# Effects of mutations in a nanobody modelled against a DUF2642 domain-containing protein

The target is a DUF2642 domain-containing protein from Hymenobacteraceae.

Target sequence: MGKRQRRFFQPQIEQEVHQLLGHTIQLVHRQGYMVTGTLQAVQDGVLFVKDGRRHVHPLPLLDVEEIVLDLASDY

Starting nanobody, the first reference, with both chains numbered sequentially from the first residue shown: QVQLVESGGGLVQPGGSLRLSCAASRSLDTMLQVGWYRQAPGKERESVASHVRGFPIKYADSVKGRFTISRDNAKNTVYLQMNSLKPEDTAVYYCTTVDADVDGPSWGQGTQVTVSS

Folding the sequences together gives this model.
Amino acid sequence: MGKRQRRFFQPQIEQEVHQLLGHTIQLVHRQGYMVTGTLQAVQDGVLFVKDGRRHVHPLPLLDVEEIVLDLASDY
Amino acid sequence: QVQLVESGGGLVQPGGSLRLSCAASRSLDTMLQVGWYRQAPGKERESVASHVRGFPIKYADSVKGRFTISRDNAKNTVYLQMNSLKPEDTAVYYCTTVDADVDGPSWGQGTQVTVSS
Repeated sequence: MGKRQRRFFQPQIEQEVHQLLGHTIQLVHRQGYMVTGTLQAVQDGVLFVKDGRRHVHPLPLLDVEEIVLDLASDY
Repeated sequence: QVQLVESGGGLVQPGGSLRLSCAASRSLDTMLQVGWYRQAPGKERESVASHVRGFPIKYADSVKGRFTISRDNAKNTVYLQMNSLKPEDTAVYYCTTVDADVDGPSWGQGTQVTVSS
């Protein structure tokens, strides 16, 4: 499969997460579960991720161990 | 698209109290976070009180035990009760929210609090 992916780990997540605002991303929580959705907001150390059912999940930044960004081709 | 209007600021003596109000243009039922920040002259804006749905309320160490964030859902209003005020609390106070239906945080224009003899 020819998809391009960019993976972020701590401390890169803390440094760069604002650049991911508005992108659809996959987040791996330190407890082992994943959340897929659009990064709607980042404030006060919390990420707000809107999933495909339009529910928004608050995720503390320090609890996120990995973020995966799928880079799309040109439209 | 969320409008926030702060009020209740003013001049108060050390040891006094003020209650700040933040009227929101949308129902608080969709707010995932409500909070208060402040900015003193020449300093960076700092979080004072923050409540993220499903998480404990957080306060800055400098205000713990003196400030209380609360809300009245019927009035779409968030409050900051400030007791035992000190000159160091002098700042412009901003209300902020993260709404489930609005991208990015929203901010009010701020209300001035001045604590002085």

Structures and outcomes alike are computed, not measured: each reported effect rests on how well a structure prediction model rates the interface.

1. Trial 1 tests p.Val98Phe in CDR3 of the binder. In the reference, Val98 packs against the target's Gln43 and Phe48, two strand residues. The mutation is predicted to diminish binding, and the reference is unchanged. The model gives no reliable placement for the variant, so its new contacts cannot be read. Phenylalanine is much larger than valine, and the likely problem is a lack of room for it here.

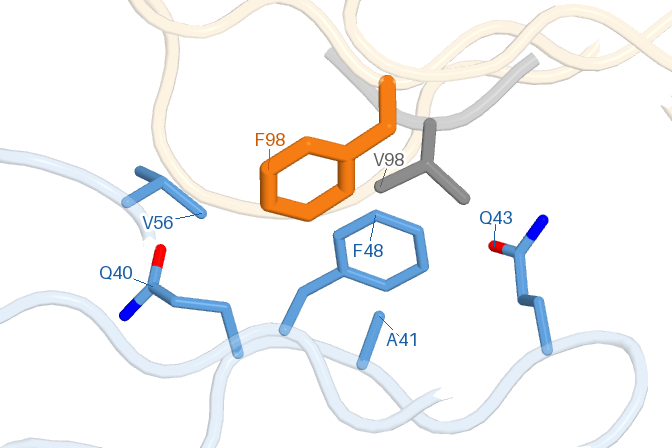
Close-up of p.Val98Phe near target residues Gln43 and Phe48, with the old side chain in gray, the new one in orange and the target's residues in blue. In every panel, a dashed line is a polar contact in that particular model; some don't hold up in repeat predictions, and the text doesn't count them.

2. Trial 2 turns to CDR2 with p.Phe55Val. The binder's Phe55 lies against two prolines of the target, Pro58 and Pro60. The variant underperforms the reference in silico and is not carried forward. Its pose is too uncertain to show what Val55 touches. A plausible reason is that valine, smaller and not aromatic, covers less of the proline surface.

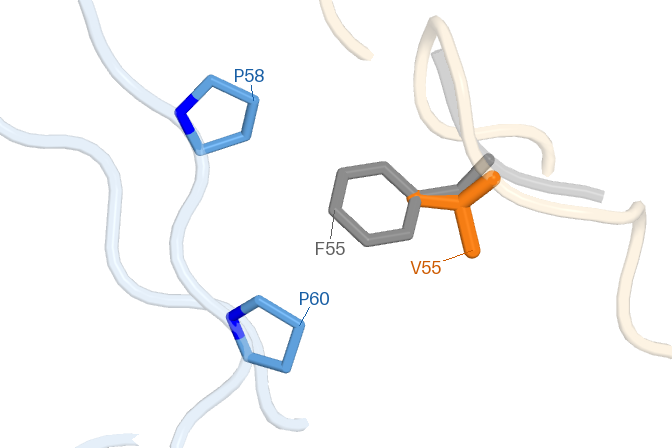
Close-up of p.Phe55Val, with target residues Pro58 and Pro60.

3. Trial 3 applies p.Thr96Val in CDR3. Thr96 hydrogen-bonds to the target's Gln43 and also packs against it. The predicted effect is negative, and the reference stays in place. No dependable pose is available for the variant. Valine is close to threonine in size but has no hydroxyl group, so the loss of the hydrogen bond to Gln43 probably matters.

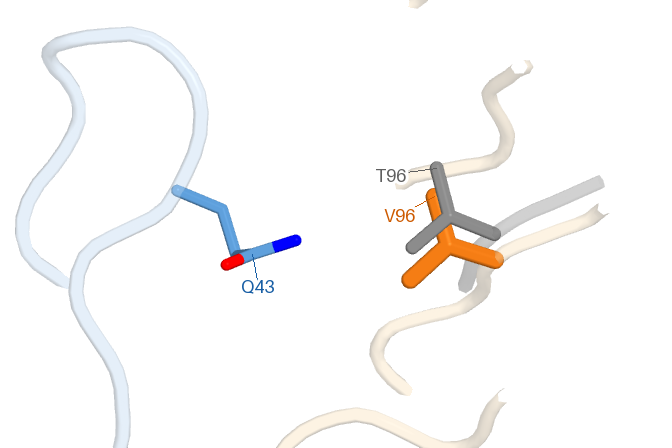
Close-up of p.Thr96Val, with target residue Gln43.

4. Trial 4 makes p.Val52Trp in CDR2. Val52 is a small hydrophobic residue packed against the target's Phe48 and Pro58. The mutation is predicted to be strongly deleterious, and the reference does not change. The variant's binding pose is not resolved with confidence. Tryptophan is hydrophobic too, so size is the likelier fault: the space that holds valine may not admit so large a ring system.

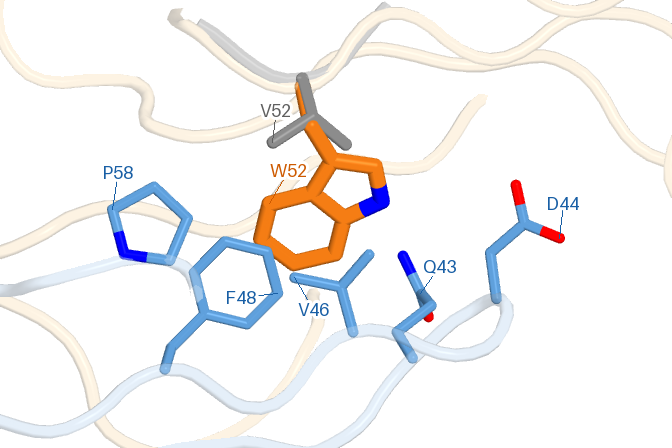
Close-up of p.Val52Trp laid onto the earlier design's pose, with target residues Phe48 and Pro58 among those drawn.

5. Trial 5 returns to position 55 with p.Phe55Trp. As before, the reference residue packs against the target's Pro58 and Pro60. This variant comes out ahead in the prediction and becomes the new reference. Trp55 keeps both proline contacts and adds Val46 and Leu59 of the target, while the backbone of the binder's Asp99 gains a hydrogen bond to Gln40. The larger aromatic side chain probably helps by covering more of this nonpolar surface.

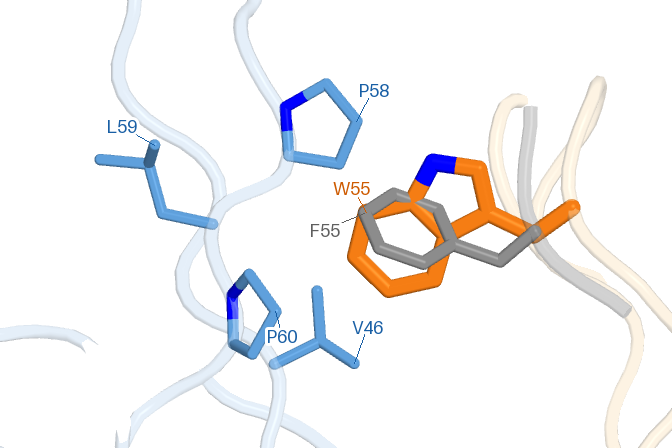
Close-up of p.Phe55Trp, with target residues Val46, Pro58, Leu59 and Pro60.

6. Trial 6 introduces p.Ser50Asp in CDR2. Ser50 hydrogen-bonds to the target's Asp44, a loop residue. The variant falls behind the reference in the prediction and is set aside. Asp50 still packs against Asp44, but the hydrogen bond is no longer seen. Two negative charges now sit close together, and their repulsion is the likely cause.

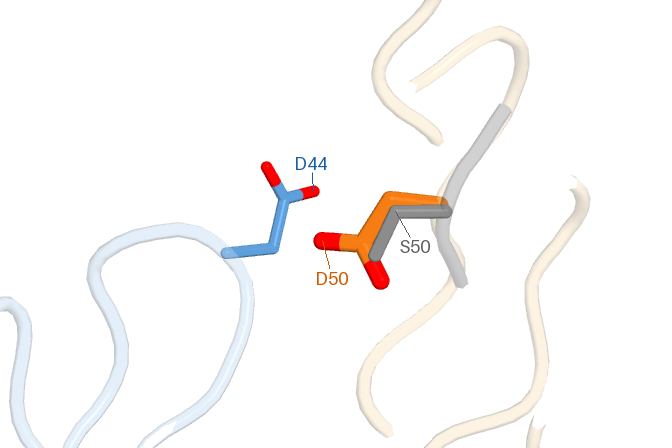
Close-up of p.Ser50Asp, with target residue Asp44.

7. Trial 7 makes p.Leu32Val in CDR1. Leu32 packs against the target's Phe48 and Val56, both on strands. The mutation is predicted to be beneficial, and the variant becomes the reference. Val32 touches the same two residues, so the contacts do not explain the gain.

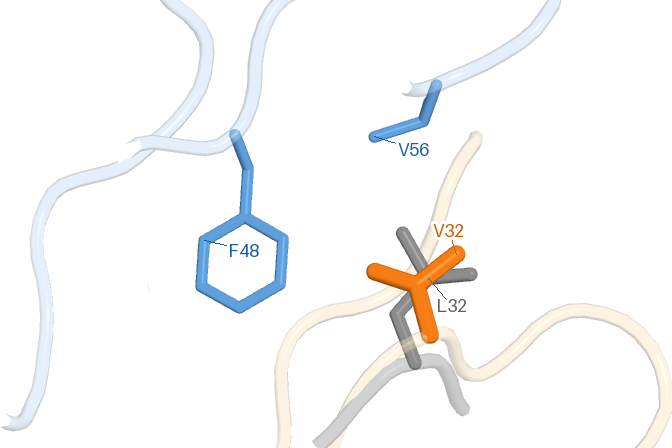
Close-up of p.Leu32Val, with target residues Phe48 and Val56.

8. Trial 8 combines p.Gln33Phe in CDR1 with p.Ala100Glu in CDR3. Gln33 hydrogen-bonds to the target's Gln43 and packs against Phe48. Ala100 packs against Val56, and its backbone hydrogen-bonds to Gln40 and Lys50. The pair is predicted to boost binding by a wide margin, and both mutations enter the reference. Phe33 now packs against Gln43, Asp44 and Phe48, while Glu100 keeps only the backbone hydrogen bond to Lys50. Elsewhere in the binder, Tyr37 gains hydrogen bonds to Gln43 and to the backbone of Asp44, and Ser47 packs against Asp44. In exchange, Val98 loses its packing on Gln43, and Val102 and Gly104 lose backbone hydrogen bonds to Gln40. An aromatic ring at position 33 suits packing on Phe48, but the two mutations are not separated, so neither can claim the gain.

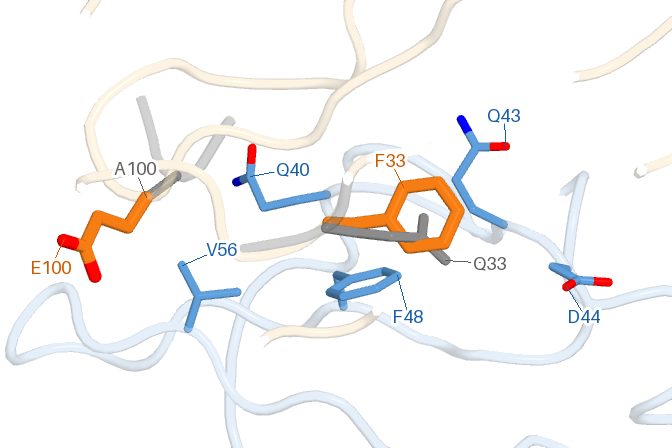
Close-up of p.Gln33Phe and p.Ala100Glu, with target residues Gln40, Gln43, Asp44, Phe48 and Val56.

9. Trial 9 tests p.Asp101Ser in CDR3. Asp101 has only marginal contact with the target's Lys50. The mutation is predicted to be neutral, and the reference is kept. Ser101 has no lasting contact with the target. Nearby, the binder's Glu100 gains a hydrogen bond to the backbone of Val56 and the backbone of Val102 gains one to Lys50, while Phe33 loses its packing on Asp44. Since the original side chain did little at the interface, a small effect is unsurprising.

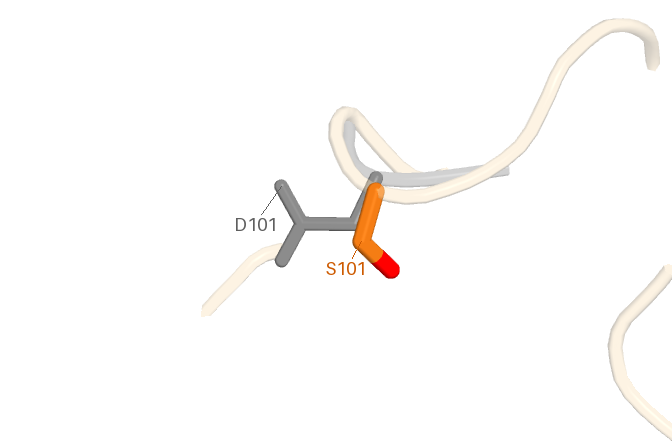
Close-up of p.Asp101Ser, with no target residue close enough to be drawn.

10. Trial 10 pairs p.Val32Leu with p.Phe33Lys, both in CDR1. Val32 packs against the target's Phe48 and Val56; Phe33 packs against Gln43, Asp44 and Phe48. The double variant underperforms by a wide margin in silico, leaving the reference as it was. Leu32 keeps both of its contacts. Lys33 forms a salt bridge with Asp44 and a hydrogen bond to Gln43, and still packs against Asp44 and Phe48. Among other shifts, the binder's Tyr37 loses its hydrogen bond to Gln43, and Ser47 and Ser50 no longer pack against Asp44. Lysine has no aromatic ring to set against Phe48, which may outweigh its new polar contacts, though the trial does not separate the two mutations.

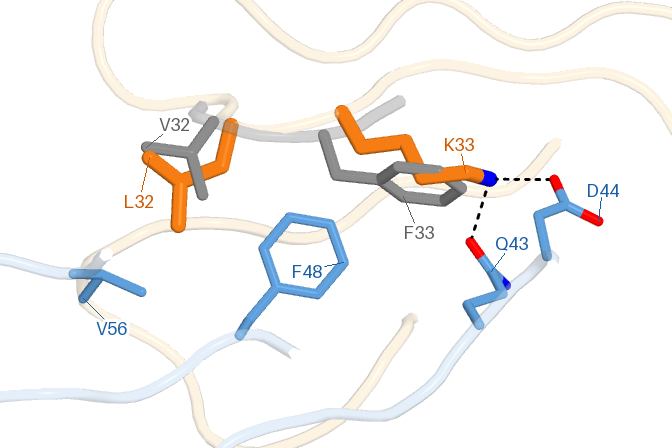
Close-up of p.Val32Leu and p.Phe33Lys, with target residues Gln43, Asp44, Phe48 and Val56.

11. Trial 11 places p.Gly104Tyr in CDR3. The backbone of Gly104 hydrogen-bonds to the target's Gln40. The predicted effect is negative, and the mutation is not adopted. Tyr104 has only slight contact with Gln40, and the backbone hydrogen bond is gone. New contacts arise elsewhere: the binder's Tyr37 packs against Gln43, Val98 packs against Gln40, and the backbone of Asp99 hydrogen-bonds to Gln40. They do not make up the difference. Glycine has no side chain, so the added bulk probably keeps the backbone from its former place beside Gln40.

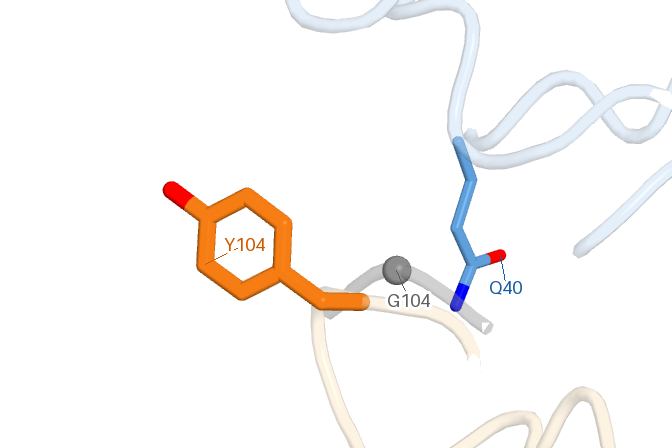
Close-up of p.Gly104Tyr, with target residue Gln40.

12. Trial 12 makes p.Pro105Phe at the end of CDR3. Pro105 packs against the target's Ala41. The variant comes out far behind in the prediction, and the reference holds. Phe105 still packs against Ala41, but contacts with Asp44 are lost elsewhere in the binder: the packing of Phe33 and Ser47, and the hydrogen bond from Lys58 to its backbone. The bulkier side chain may disturb how the binder sits, though the contacts show only the losses and not their cause.

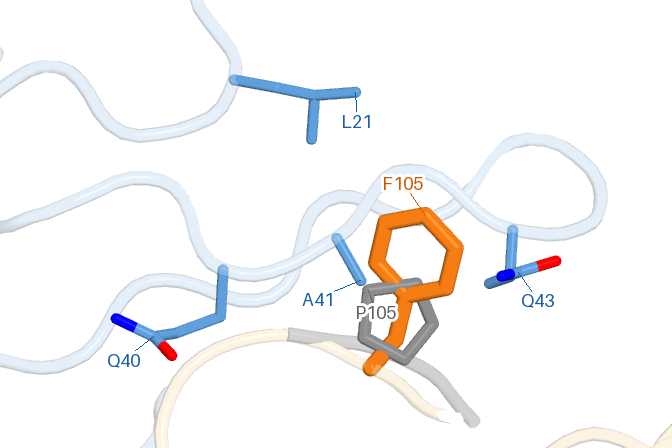
Close-up of p.Pro105Phe, with target residues Gln40, Ala41 and Gln43 among those drawn.

13. Trial 13 tests p.Val52Phe in CDR2. In the current reference, Val52 packs against the target's Val46, Phe48 and Pro58. The mutation is predicted to be strongly deleterious and is not carried forward. The variant has no trustworthy pose. As with tryptophan in trial 4, the larger aromatic side chain is probably too big for the site.

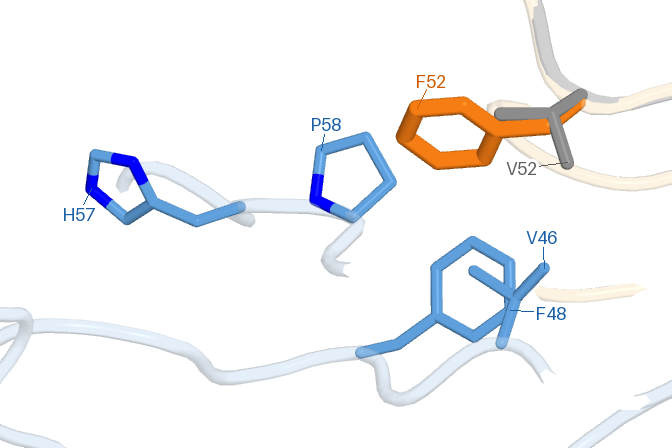
Close-up of p.Val52Phe laid onto the earlier design's pose, with target residues Val46, Phe48 and Pro58 among those drawn.

14. Trial 14 applies p.Val98Lys in CDR3. Val98 now packs against the target's Ala41 and Phe48. The variant is predicted to bind less well than the reference, which remains in place. Lys98 keeps both contacts, adds packing on Gln40 and hydrogen-bonds to it; the binder's Asp103 also gains a hydrogen bond to Gln40. Against this, Tyr37 loses its hydrogen bond to Gln43, and Gly104 loses its backbone hydrogen bond to Gln40. A charged side chain is a poor match for nonpolar neighbours such as Ala41 and Phe48, which may explain the loss.

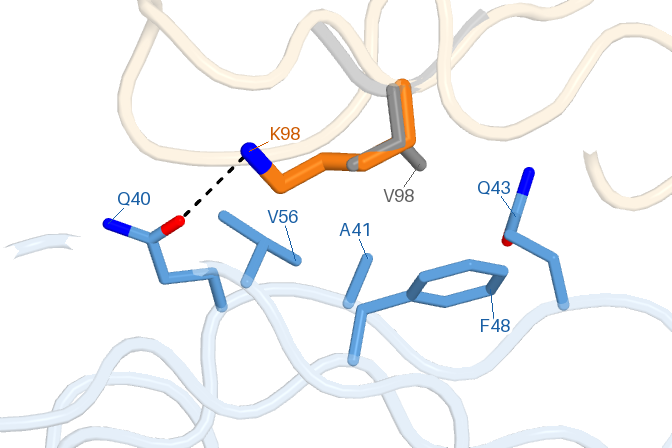
Close-up of p.Val98Lys, with target residues Gln40, Ala41 and Phe48 among those drawn.

15. Trial 15 combines p.Val102Met and p.Pro105Phe, both in CDR3. Val102 makes only slight contact with the target's Gln40 and Lys50, while Pro105 packs against Ala41. The predicted effect is strongly negative, and neither mutation is adopted. No new contacts can be read, because the pose is unreliable. Trial 12 shows a large predicted loss from p.Pro105Phe alone, which may account for this result; the effect of p.Val102Met remains unknown.

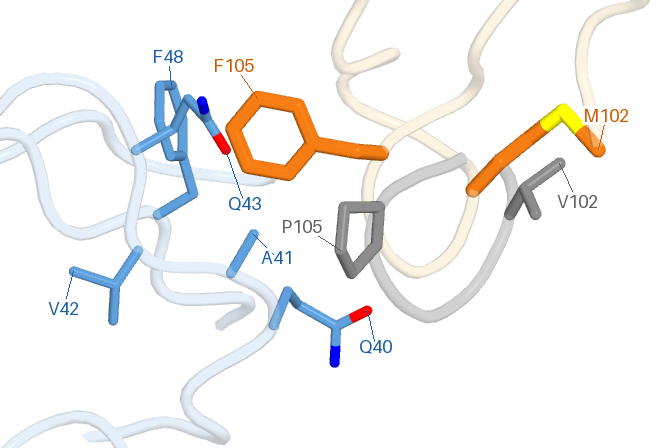
Close-up of p.Val102Met and p.Pro105Phe, with target residues Gln40 and Ala41 among those drawn.

16. Trial 16 places p.Ser50Asp, the mutation of trial 6, in the current reference. Ser50 hydrogen-bonds to the target's Asp44 and packs against it. The variant underperforms in silico by a wide margin, and the reference is retained. Asp50 still packs against Asp44 but loses the hydrogen bond. The binder's Phe33 also loses its packing on Asp44, and Lys58 its hydrogen bond to the Asp44 backbone. Repulsion between the two negative charges is again the likely reason.

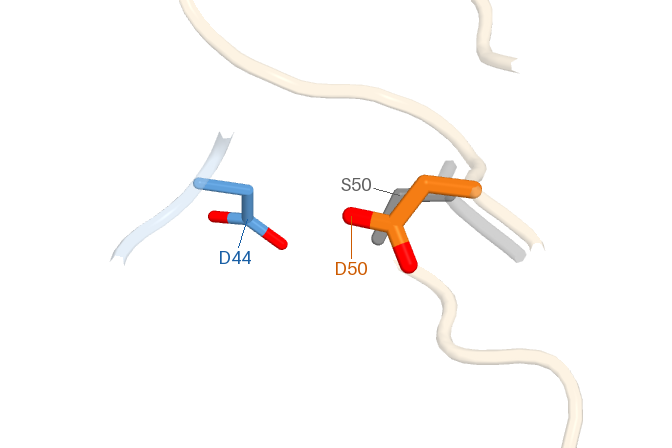
Close-up of p.Ser50Asp in the later reference, with target residue Asp44.

17. Trial 17 joins p.Phe33Arg in CDR1 to p.Asp103Gly in CDR3. Phe33 packs against the target's Gln43, Asp44 and Phe48, and Asp103 forms a salt bridge with Lys50. The pair is predicted to diminish binding greatly, and the reference is unchanged. Arg33 forms a salt bridge with Asp44, hydrogen-bonds to Gln43 and packs against Gln43 and Phe48. Gly103 has little contact beyond a slight one with Gln40. The binder's Tyr37 loses its hydrogen bonds to Gln43 and the Asp44 backbone, and Ser47 its packing on Asp44, while Pro105 gains packing on Gln43. Losing the aromatic ring at 33 and the charge at 103 could each contribute, and the trial cannot divide the blame.

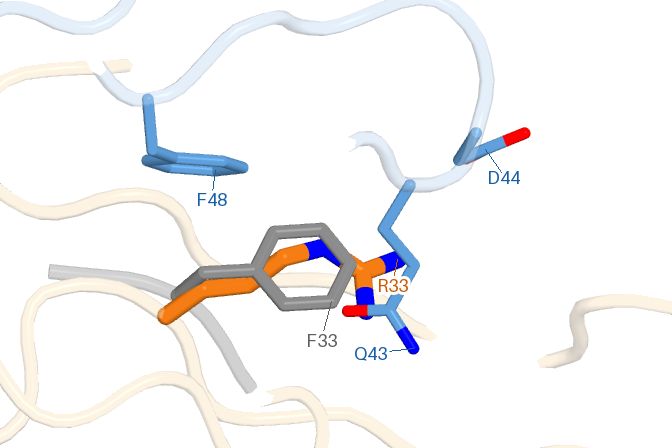
Close-up of p.Phe33Arg, with target residues Gln43, Asp44 and Phe48.

The best design overall is the reference set in trial 8. It carries p.Leu32Val, p.Gln33Phe, p.Phe55Trp and p.Ala100Glu, and is predicted to bind far better than the starting nanobody.

Final design: QVQLVESGGGLVQPGGSLRLSCAASRSLDTMVFVGWYRQAPGKERESVASHVRGWPIKYADSVKGRFTISRDNAKNTVYLQMNSLKPEDTAVYYCTTVDEDVDGPSWGQGTQVTVSS

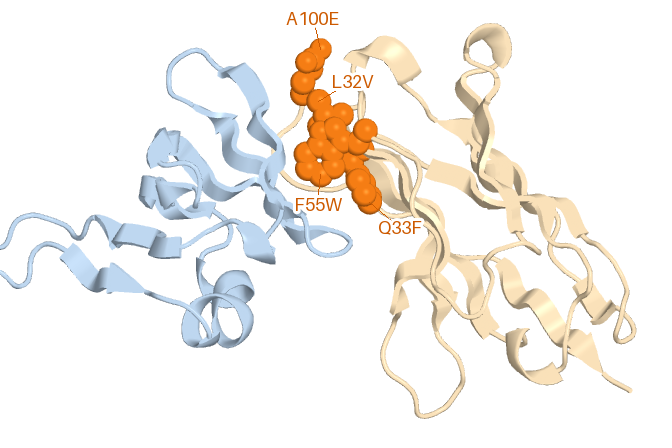
The whole final complex, with the target in pale blue, the binder in pale orange and the side chains that differ from the start shown as orange spheres.

## What this target wants from a binder

The predictions favor a hydrophobic center matched in size to each site. Position 55 favors a large aromatic side chain over the target's Val46, Pro58 and Pro60: tryptophan ranks above phenylalanine, and phenylalanine above valine. Position 52 favors valine, with large losses for both bigger aromatics. Position 98 also favors valine over either phenylalanine or lysine. At position 32, valine is preferred to leucine in the one direct comparison, for no visible reason.

Phenylalanine at position 33 appears to suit Phe48 and its neighbours. Its arrival coincides with a large gain, and its replacement by lysine or arginine with large losses, but another mutation is present each time. Salt bridges to Asp44 do not rescue either charged variant.

Around the target's polar residues, the predictions favor threonine at 96 to hydrogen-bond with Gln43, and serine at 50 to do so with Asp44. Aspartate at 50 is best avoided, as it fails in both backgrounds beside the like charge of Asp44. In the final model, the binder's Lys58 and Asp103 form salt bridges with Asp44 and Lys50, a sensible pairing of charges that is not tested on its own.

At the end of CDR3, the predictions favor keeping Gly104, whose backbone meets Gln40, and the compact Pro105 against Ala41; bulky aromatics at either position cost predicted binding. Position 101 seems tolerant, at least of serine.